# A minibinder against a bacterial acetyltransferase

The target is a bacterial acetyltransferase.

Target sequence: MKITETQANTQDAINLMEELSKSLEFITGDSGKNSFNSNDVSVPRSLFVVAYNEEGEAIGCGAIRPINEEVAEVKRMFAKTKAIGVGSEILHYLENGAKKLGYSALWLETRLINERAVRFYEKNGYHRISNYGKYVNKPEAVCFEKNIIMDLKGNY

Starting binder sequence: SNFDDYDEETLNEQAEQLFEAIRGGASVEEIKRLMAEFERGMSPAQRERLLRLFKEAIQQNMFEQ

Here is the predicted structure of the unmutated complex.
Amino acid sequence: MKITETQANTQDAINLMEELSKSLEFITGDSGKNSFNSNDVSVPRSLFVVAYNEEGEAIGCGAIRPINEEVAEVKRMFAKTKAIGVGSEILHYLENGAKKLGYSALWLETRLINERAVRFYEKNGYHRISNYGKYVNKPEAVCFEKNIIMDLKGNY
Amino acid sequence: SNFDDYDEETLNEQAEQLFEAIRGGASVEEIKRLMAEFERGMSPAQRERLLRLFKEAIQQNMFEQ
């Protein structure tokens, strides 16, 4: 598997995000299109990636965008079912990218009904936080945080 | 007799067709239209079961806003 930093307007990125948006529409009632713009990852300290399998097929994507100097937000995470571990590898890539860009934490929101996503983030070391930003007073939303400041031992 | 057996197998097949429509690039409106066609003549319980099966098929993928 190869993770490539790309623009969100490439055909592979568009195709992946369209499948994601349709899936979210039917699972949660909210495609997520209004909460993400391709320009969000055209700004400084942002990142968009696509994962490719060994056949060159695009099998997942993800993004980070700045919330403030210390916090970036994870957006547009998608991994196809056949691609075991792809979601975790994309997320770890974005976490390392966020560290290099100088962030100390990653935040994200998903829907409580999106149980696969909730379990995925919990398994990857994210903990629940109070809802932030536009998610305040939205009981269907669950917000997560992971602190990404490495100590000098840097692993585990 | 055969209506319960056919209903479950048919519902599974319809749920898979809806999921494959997502993957094949159908618009949300086209998928909704196909759902409405499948739901014609269904009971409320059958409609709820179809929707659950469709969501289960989607949830084979990991996805996030």
């Amino acid at each position: 598997m190869k993770i490539t930093e790309t623009q969100a307007n490439t055909q592979d990125a568009i195709n992946l995000m369209e499948e994601l948006s349709k899936s979210l529409e039917f699972i949660t009632g909210d495609s997520g299109k209004n909460s993400f713009n391709s320009n969000d990852v055209s700004v400084p300290r942002s990142l968009f990636v696509v994962a490719y399998n060994e056949e060159g097929e695009a099998i997942g994507c993800g993004a980070i965008r700045p919330i403030n100097e210390e916090v970036a937000e994870v957006k547009r995470m998608f991994a196809k079912t056949k691609a075991i571990g792809v979601g975790s590898e994309i997320l770890h890539y974005l976490e390392n990218g966020a560290k290099k860009l100088g962030y100390s934490a990653l935040w994200l929101e998903t829907r409580l009904i999106n149980e696969r996503a909730v379990r995925f983030y919990e398994k990857n070391g994210y903990h629940r936080i109070s809802n932030y930003g536009k998610y305040v007073n939205k009981p269907e939303a669950v917000c997560f945080e992971k602190n990404i400041i490495m100590d000098l031992k840097g692993n585990y | 007799s055969n209506f319960d057996d056919y209903d479950e197998e048919t519902l599974n097949e319809q749920a898979e067709q809806l999921f494959e429509a997502i993957r094949g690039g159908a618009s949300v409106e086209e998928i909704k239209r196909l759902m409405a066609e499948f739901e014609r003549g269904m009971s409320p319980a059958q409609r709820e079961r179809l929707l659950r099966l469709f969501k289960e098929a989607i949830q084979q993928n990991m996805f996030e806003q």

Every structure here, like every gain or setback, is a computational estimate rather than a measurement.

## The tail and the helical face

The first mutant, F63N, comes out far behind the starting design in the prediction. Phe63 sits in the short strand of the binder's C-terminal tail, with its ring against target Leu20, Ser23, Leu24, Ile27 and Asn114, and its backbone hydrogen-bonded to that asparagine. The mutant cannot be placed reliably on the target. A small polar amide is probably poor cover for such a greasy patch.

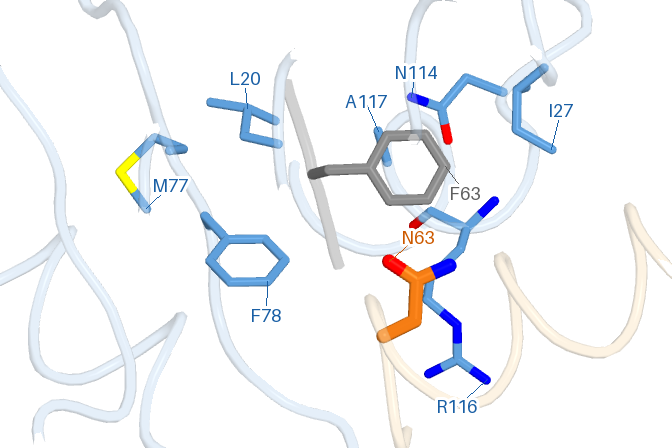
F63N laid onto the earlier pose, with the old side chain gray, the new one orange, and target residues including Leu20, Ile27 and Asn114 blue. Throughout, dashed lines are the polar contacts of just the one model drawn; the discussion ignores those that don't recur across predictions.

I58K also falls far behind. In the binder's third helix, Ile58 rests against target Ser23 and Ile27, and with lysine there the model finds no convincing complex. The likely cost is a charge pushed into a close, largely nonpolar contact.

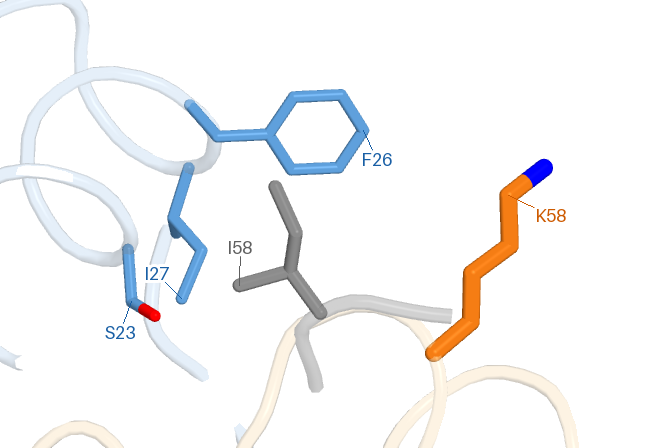
I58K beside target Ser23, Phe26 and Ile27.

With R23E, the mutant lands behind, though less severely. Arg23, in the binder's first helix, forms a salt bridge with target Glu19 but also lies near the positive charge of target Lys80. Glutamate might suit the lysine, yet it would turn the attraction to Glu19 into repulsion. That may be the worse bargain, although the mutant's placement is too uncertain to tell.

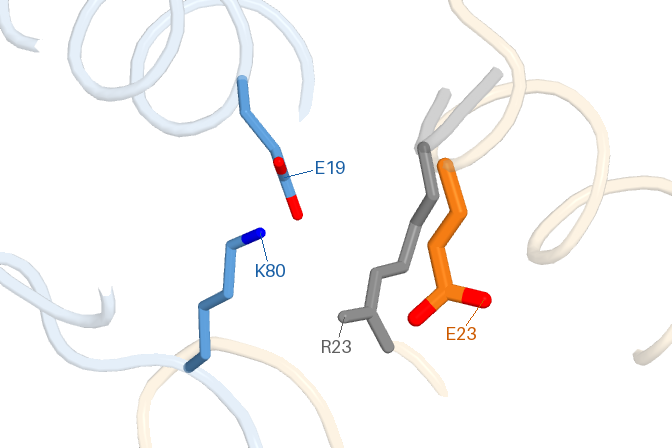
R23E with target Glu19 and Lys80.

F54L comes out a long way behind in the prediction. The binder's Phe54, on the third helix, meets target Phe26, and the leucine mutant has no dependable bound arrangement. Leucine keeps the hydrophobic character, so I suspect the reach and flat face of the ring are what matter.

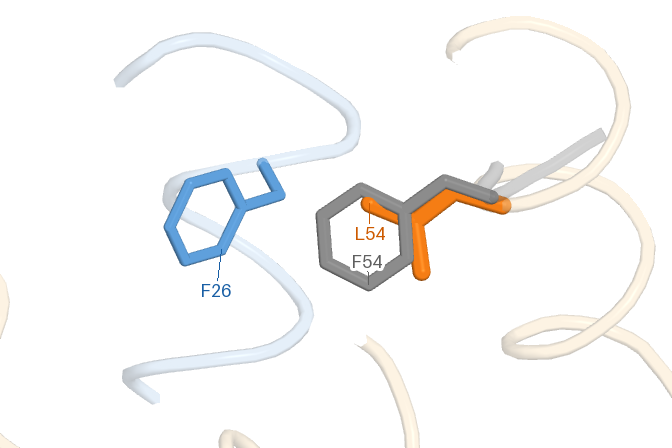
F54L superimposed on the earlier pose, next to target Phe26.

The I31L swap likewise leaves the binder far behind. Ile31 reaches the same target Phe26 from the binder's second helix, and leucine gives no trustworthy docking. The two side chains are isomers that differ in their branching, which suggests a strict shape requirement, either against the target ring or within the binder's own core.

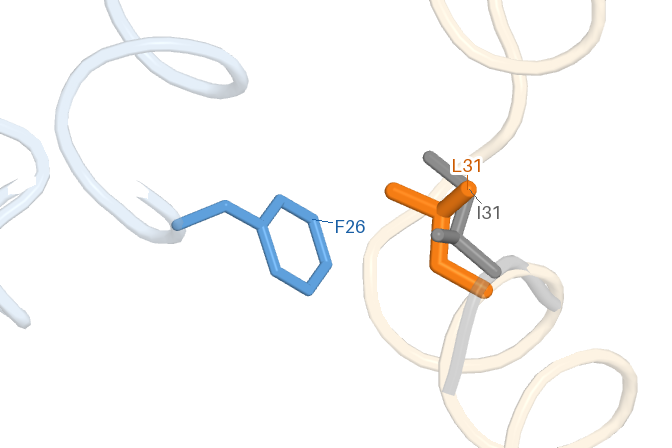
I31L laid onto the earlier pose, with target Phe26.

## The loop leading into the tail

M62Y comes out ahead in the prediction and becomes the working design. In the loop before the binder's strand, Met62 lies against target Met77, Phe78 and Phe120 and pairs its backbone with target Ala79. Tyrosine instead leans on target Phe78 and Lys80, and its backbone hydrogen-bonds to target Arg116. The pairing with Ala79 passes to binder Phe63, as though the tail has slipped along by a residue.

The helices adjust too. Binder Val28 picks up target Lys22 and binder Lys32 forms a salt bridge with target Glu25, while binder Arg23 loses both its bridge to target Glu19 and its unfavorable closeness to target Lys80. The gain may owe as much to this reseating as to the new ring itself.

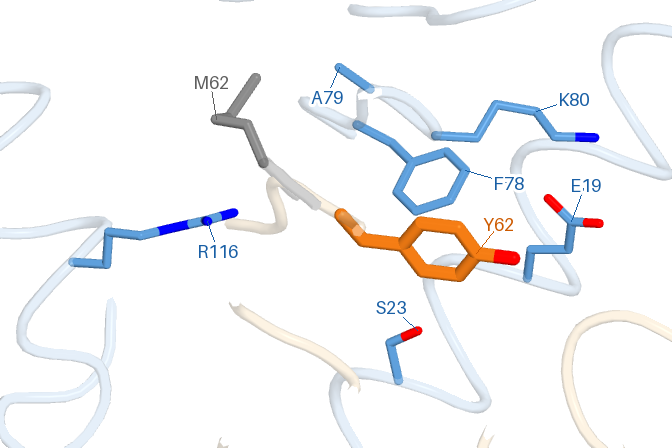
M62Y, with the old binder laid onto the new pose, near target Phe78, Ala79, Lys80 and Arg116.

## The helices and the turn beside target Lys22

The double mutant I22K+N61E finishes far behind the working design. Binder Ile22, in the first helix, touches target Lys22, so a lysine there would bring like charges together. Binder Asn61, at the end of the third helix, only grazes the target stretch from Ala79 to Lys82. The mutant yields no reliable complex, and with neither swap tested alone, the loss cannot be assigned to one of them.

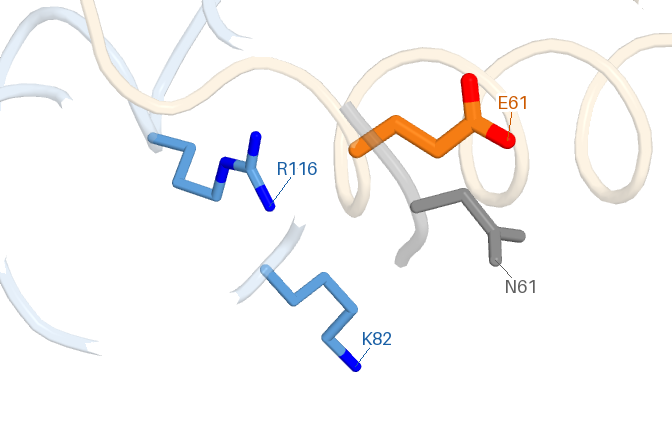
N61E from the double mutant, overlaid on the earlier pose near target Lys82 and Arg116.

V28A comes out behind. At the start of the binder's second helix, Val28 nestles among target Lys22, Glu25 and Phe26, whereas alanine only brushes the last two. The backbone hydrogen bond from binder Gly25 to target Lys22 also disappears. Valine's bulk seems both to fill this spot and to help seat the neighboring turn.

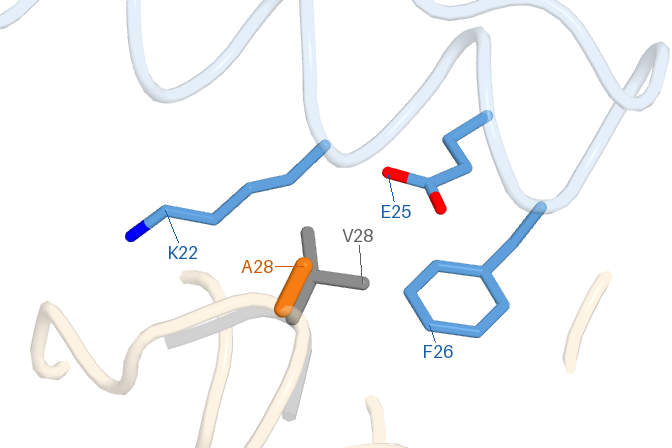
V28A facing target Lys22, Glu25 and Phe26.

The prediction puts S27G behind as well. Binder residue 27, in the turn between the first two helices, hardly reaches target Lys22 as either serine or glycine, so the contacts do not explain the result. Glycine may loosen the turn, or remove a serine cap from the start of the next helix.

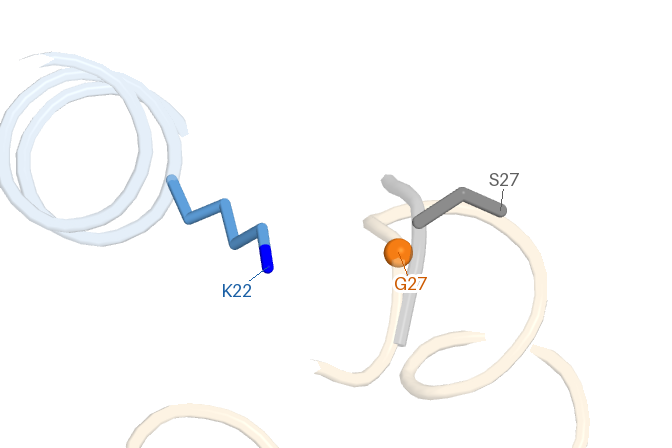
S27G near target Lys22.

I58W drops far behind the working design. Binder Ile58 still sits against target Ser23 and Ile27, and tryptophan leaves the docking unresolved. An indole is probably too large for this space between helices. Together with the lysine mutant, this suggests that the site favors a compact nonpolar side chain.

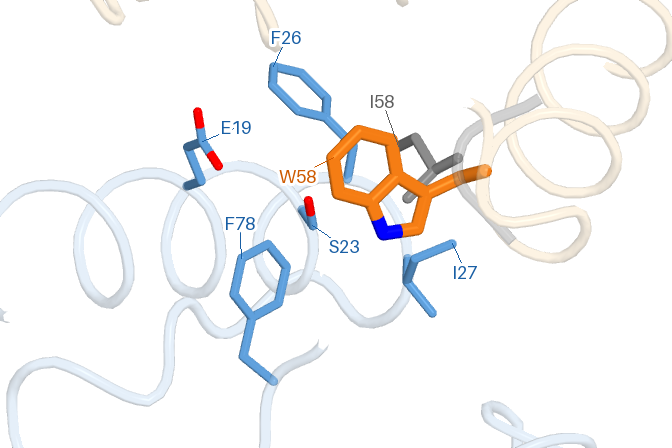
I58W on the earlier pose, among target Glu19, Ser23, Phe26, Ile27 and Phe78.

G25M, too, comes out far behind in the prediction. Gly25, in the binder's turn, hydrogen-bonds through its backbone to target Lys22, and no credible bound structure emerges with methionine. Since methionine has the same backbone groups to offer, the trouble may be geometric: glycine allows turn conformations that other residues find strained, and it takes up almost no room.

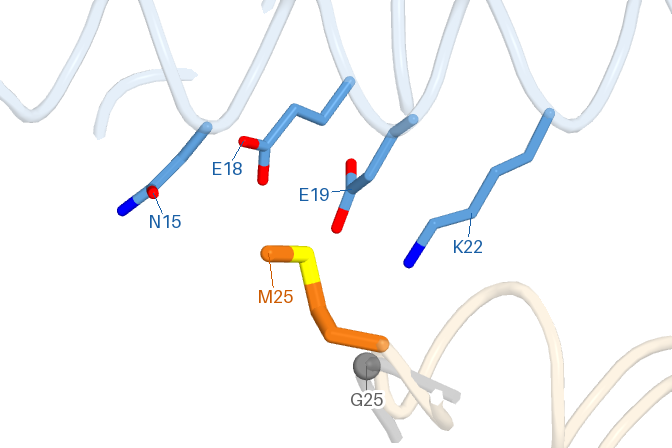
G25M overlaid on the earlier pose, with target Asn15, Glu18, Glu19 and Lys22.

K55V ends up far behind. From the binder's third helix, Lys55 lies against target Phe26 and Ile27, a reminder that most of a lysine side chain is hydrocarbon. The valine mutant cannot be positioned with any certainty. Valine may be too short to cover the same surface, and its branched beta carbon is also less comfortable in a helix.

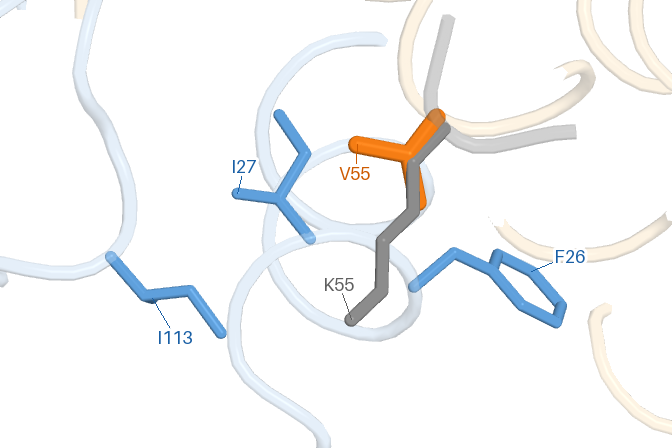
K55V beside target Phe26, Ile27 and Ile113.

## The tail strand and the binder's loops

E64V comes out far ahead in the prediction and joins M62Y in the working design. With the tail in its shifted position, binder Glu64 lies against target Leu24 and hydrogen-bonds through its backbone to target Asn114, roughly where binder Phe63 sits in the starting design. Valine keeps those interactions and adds target Leu20 and Phe78. Replacing a carboxylate with a hydrocarbon in this greasy patch plausibly saves the cost of stripping water from a charge.

Its neighbors gain contacts as well: binder Phe63 reaches target Tyr121, and binder Gln65 makes new hydrogen bonds with target Thr110 and the backbone of target Val74. Farther off, binder Ile22 loses touch with target Lys22.

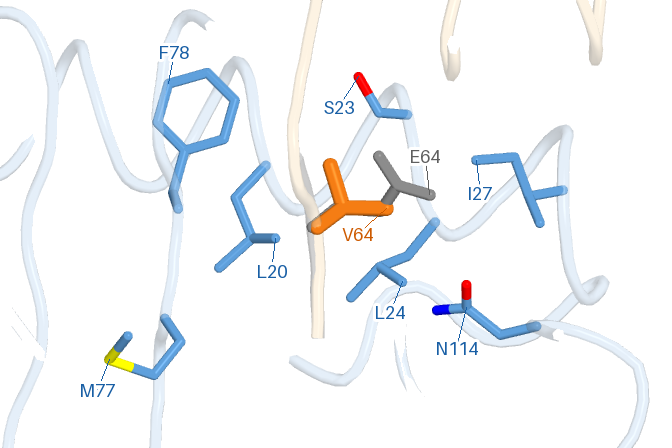
E64V among target residues including Leu20, Leu24, Phe78 and Asn114.

Against this new working design, Y62R falls far behind. Binder Tyr62 now hydrogen-bonds to target Glu19 while resting on target Phe78 and Lys80. Arginine keeps the Phe78 contact, forms a salt bridge with Glu19 and hydrogen-bonds to target Ser23, but gives up Lys80. Those polar contacts look attractive on paper, yet they apparently cannot replace the fit of the tyrosine, and a positive charge near the target's lysine may add a cost.

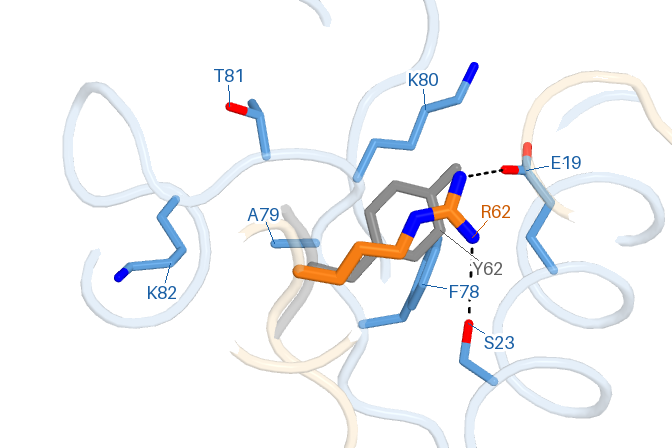
Y62R with target Glu19, Ser23, Phe78 and Lys80.

S27L+Y62W also comes out far behind. In the binder's turn, Leu27 only skims target Lys22, just as serine does. Binder Trp62 contacts target Glu19, Phe78 and Lys80 and makes hydrogen bonds with the Lys80 backbone and target Arg116, but lacks tyrosine's bond to Glu19.

Elsewhere, binder Ile22 regains target Lys22 and binder Val64 adds target Ser23 and Ile27, while binder Gln65 loses its bonds to target Val74 and Thr110. The larger ring may pull the tail out of position, although the leucine could also be responsible. New contacts alone clearly do not guarantee a better prediction.

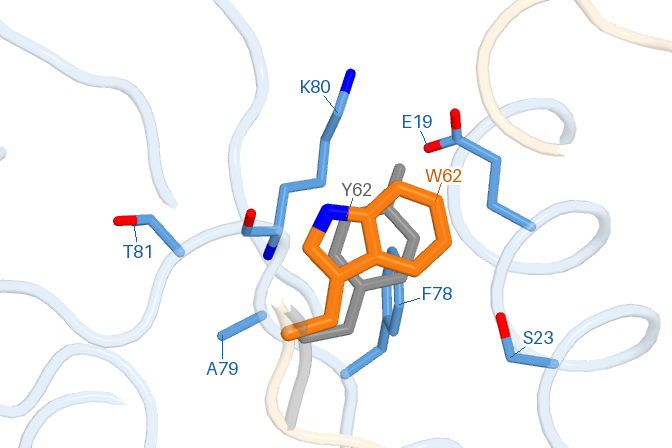
Y62W from the double mutant, near target Glu19, Phe78 and Lys80.

The prediction places Y62P far behind. Proline in this binder loop offers neither the aromatic surface that meets target Phe78 and Lys80 nor the hydroxyl for target Glu19, and the mutant has no well-defined binding mode. Its constrained backbone may also hinder the chain's approach to the target strand.

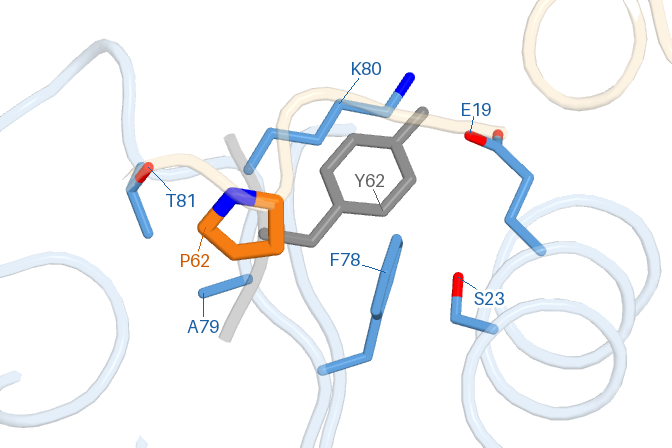
Y62P laid onto the earlier pose, beside target Glu19, Phe78, Ala79 and Lys80.

A26S+Q65N comes out ahead, and both swaps are carried into the working design. In the binder's turn, Ser26 keeps alanine's backbone hydrogen bond to target Lys22. At the binder's C terminus, Asn65 preserves glutamine's backbone pairing with target Met77, its bond to the backbone of target Glu109, and both its contact and its hydrogen bond with target Tyr121.

The shorter amide gives up side-chain interactions with target Val74 and Met77, and it bonds to target Thr110 through its side chain where glutamine uses its backbone. It may fit this polar site more neatly, but the two swaps arrive together, so neither can take the credit.

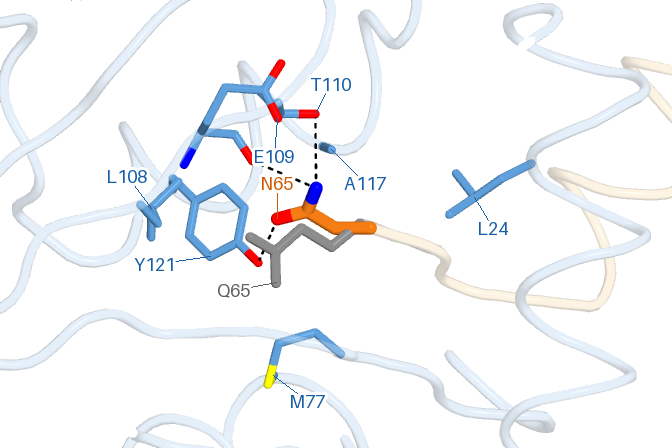
Q65N from the double mutant, with target Met77, Glu109, Thr110 and Tyr121.

S26Y+F63W lands behind the updated working design. Binder Tyr26 retains the backbone bond to target Lys22, while a neighboring bond to that lysine moves from binder Gly25 to binder Ile22. In the tail, Phe63 is surrounded by target Met77, Ala117, Phe120 and Tyr121. Tryptophan keeps the backbone pairing with target Ala79 but trades Ala117 and Tyr121 for contacts with target Phe78, Ala79 and Gly87. The larger ring may sit less well in the pocket, though the altered turn could equally account for the loss.

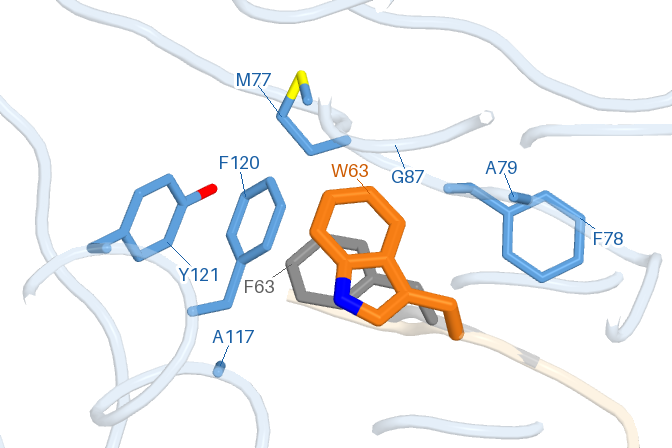
F63W from the double mutant, among target Met77, Phe78, Ala79, Gly87, Ala117, Phe120 and Tyr121.

## The third helix against target Ser23 and Ile27

I58S comes out far behind in the prediction. Binder Ile58 has kept its contact with target Ser23 and Ile27 as the tail has changed, and with serine the model cannot settle on a complex. Serine is probably too small and polar to fill the space. Charged, bulky and small replacements all fare badly here, which points to a need for both isoleucine's size and its hydrophobicity.

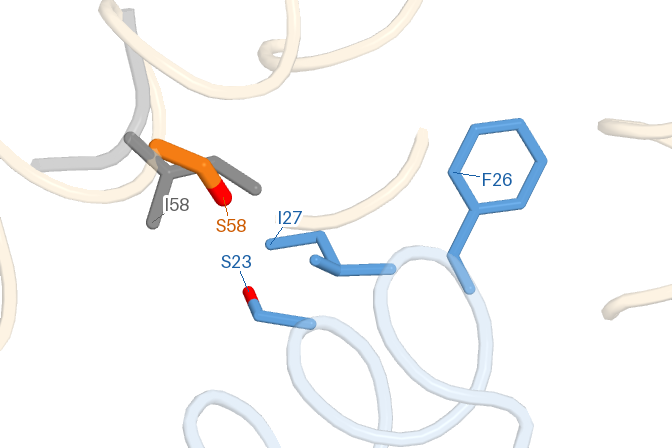
I58S next to target Ser23, Phe26 and Ile27.

## The whole interface

The best design overall is A26S+M62Y+E64V+Q65N, which comes out far ahead of the start in the prediction and has a confidently modelled interface.

Final binder sequence: SNFDDYDEETLNEQAEQLFEAIRGGSSVEEIKRLMAEFERGMSPAQRERLLRLFKEAIQQNYFVN

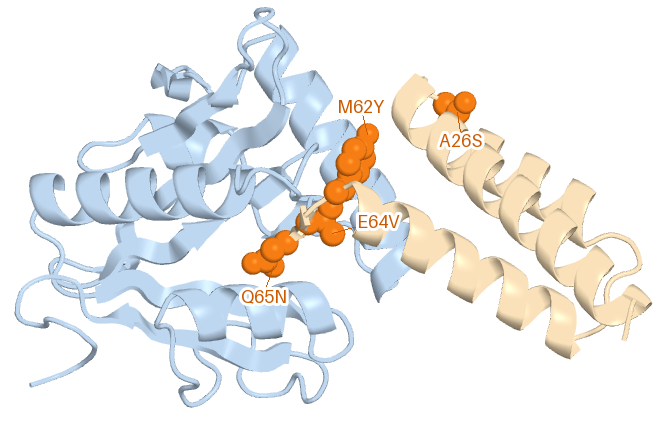
The final complex, with the target pale blue, the binder pale orange, and side chains that differ from the start as orange spheres.

The predictions favor a binder that fits closely around target Phe26 and Ile27. Binder Val28, Ile31, Phe54 and Ile58 supply nonpolar side chains of particular shapes, joined by Met35 and the long chains of Lys32 and Lys55. Beside them, the binder's turn presents its backbone to target Lys22, with glycine favored at position 25 and serine at 27.

They also favor a tail that pairs its backbone with target Met77 and Ala79. Among the residues tried, binder position 62 does best with tyrosine, which lies on target Phe78 and Lys80 while bonding to target Glu19. Position 63 suits phenylalanine, in the pocket by target Phe120, and position 64 a compact hydrophobic residue against target Leu20 and Leu24. Position 65 suits an amide that can hydrogen-bond with target Glu109, Thr110 and Tyr121.

What the predictions discourage is a charge at binder positions 58 or 64, a change of size at 58, arginine or proline at 62, and trimming or reshaping the side chains around target Phe26, where even a conservative swap to leucine comes out far behind.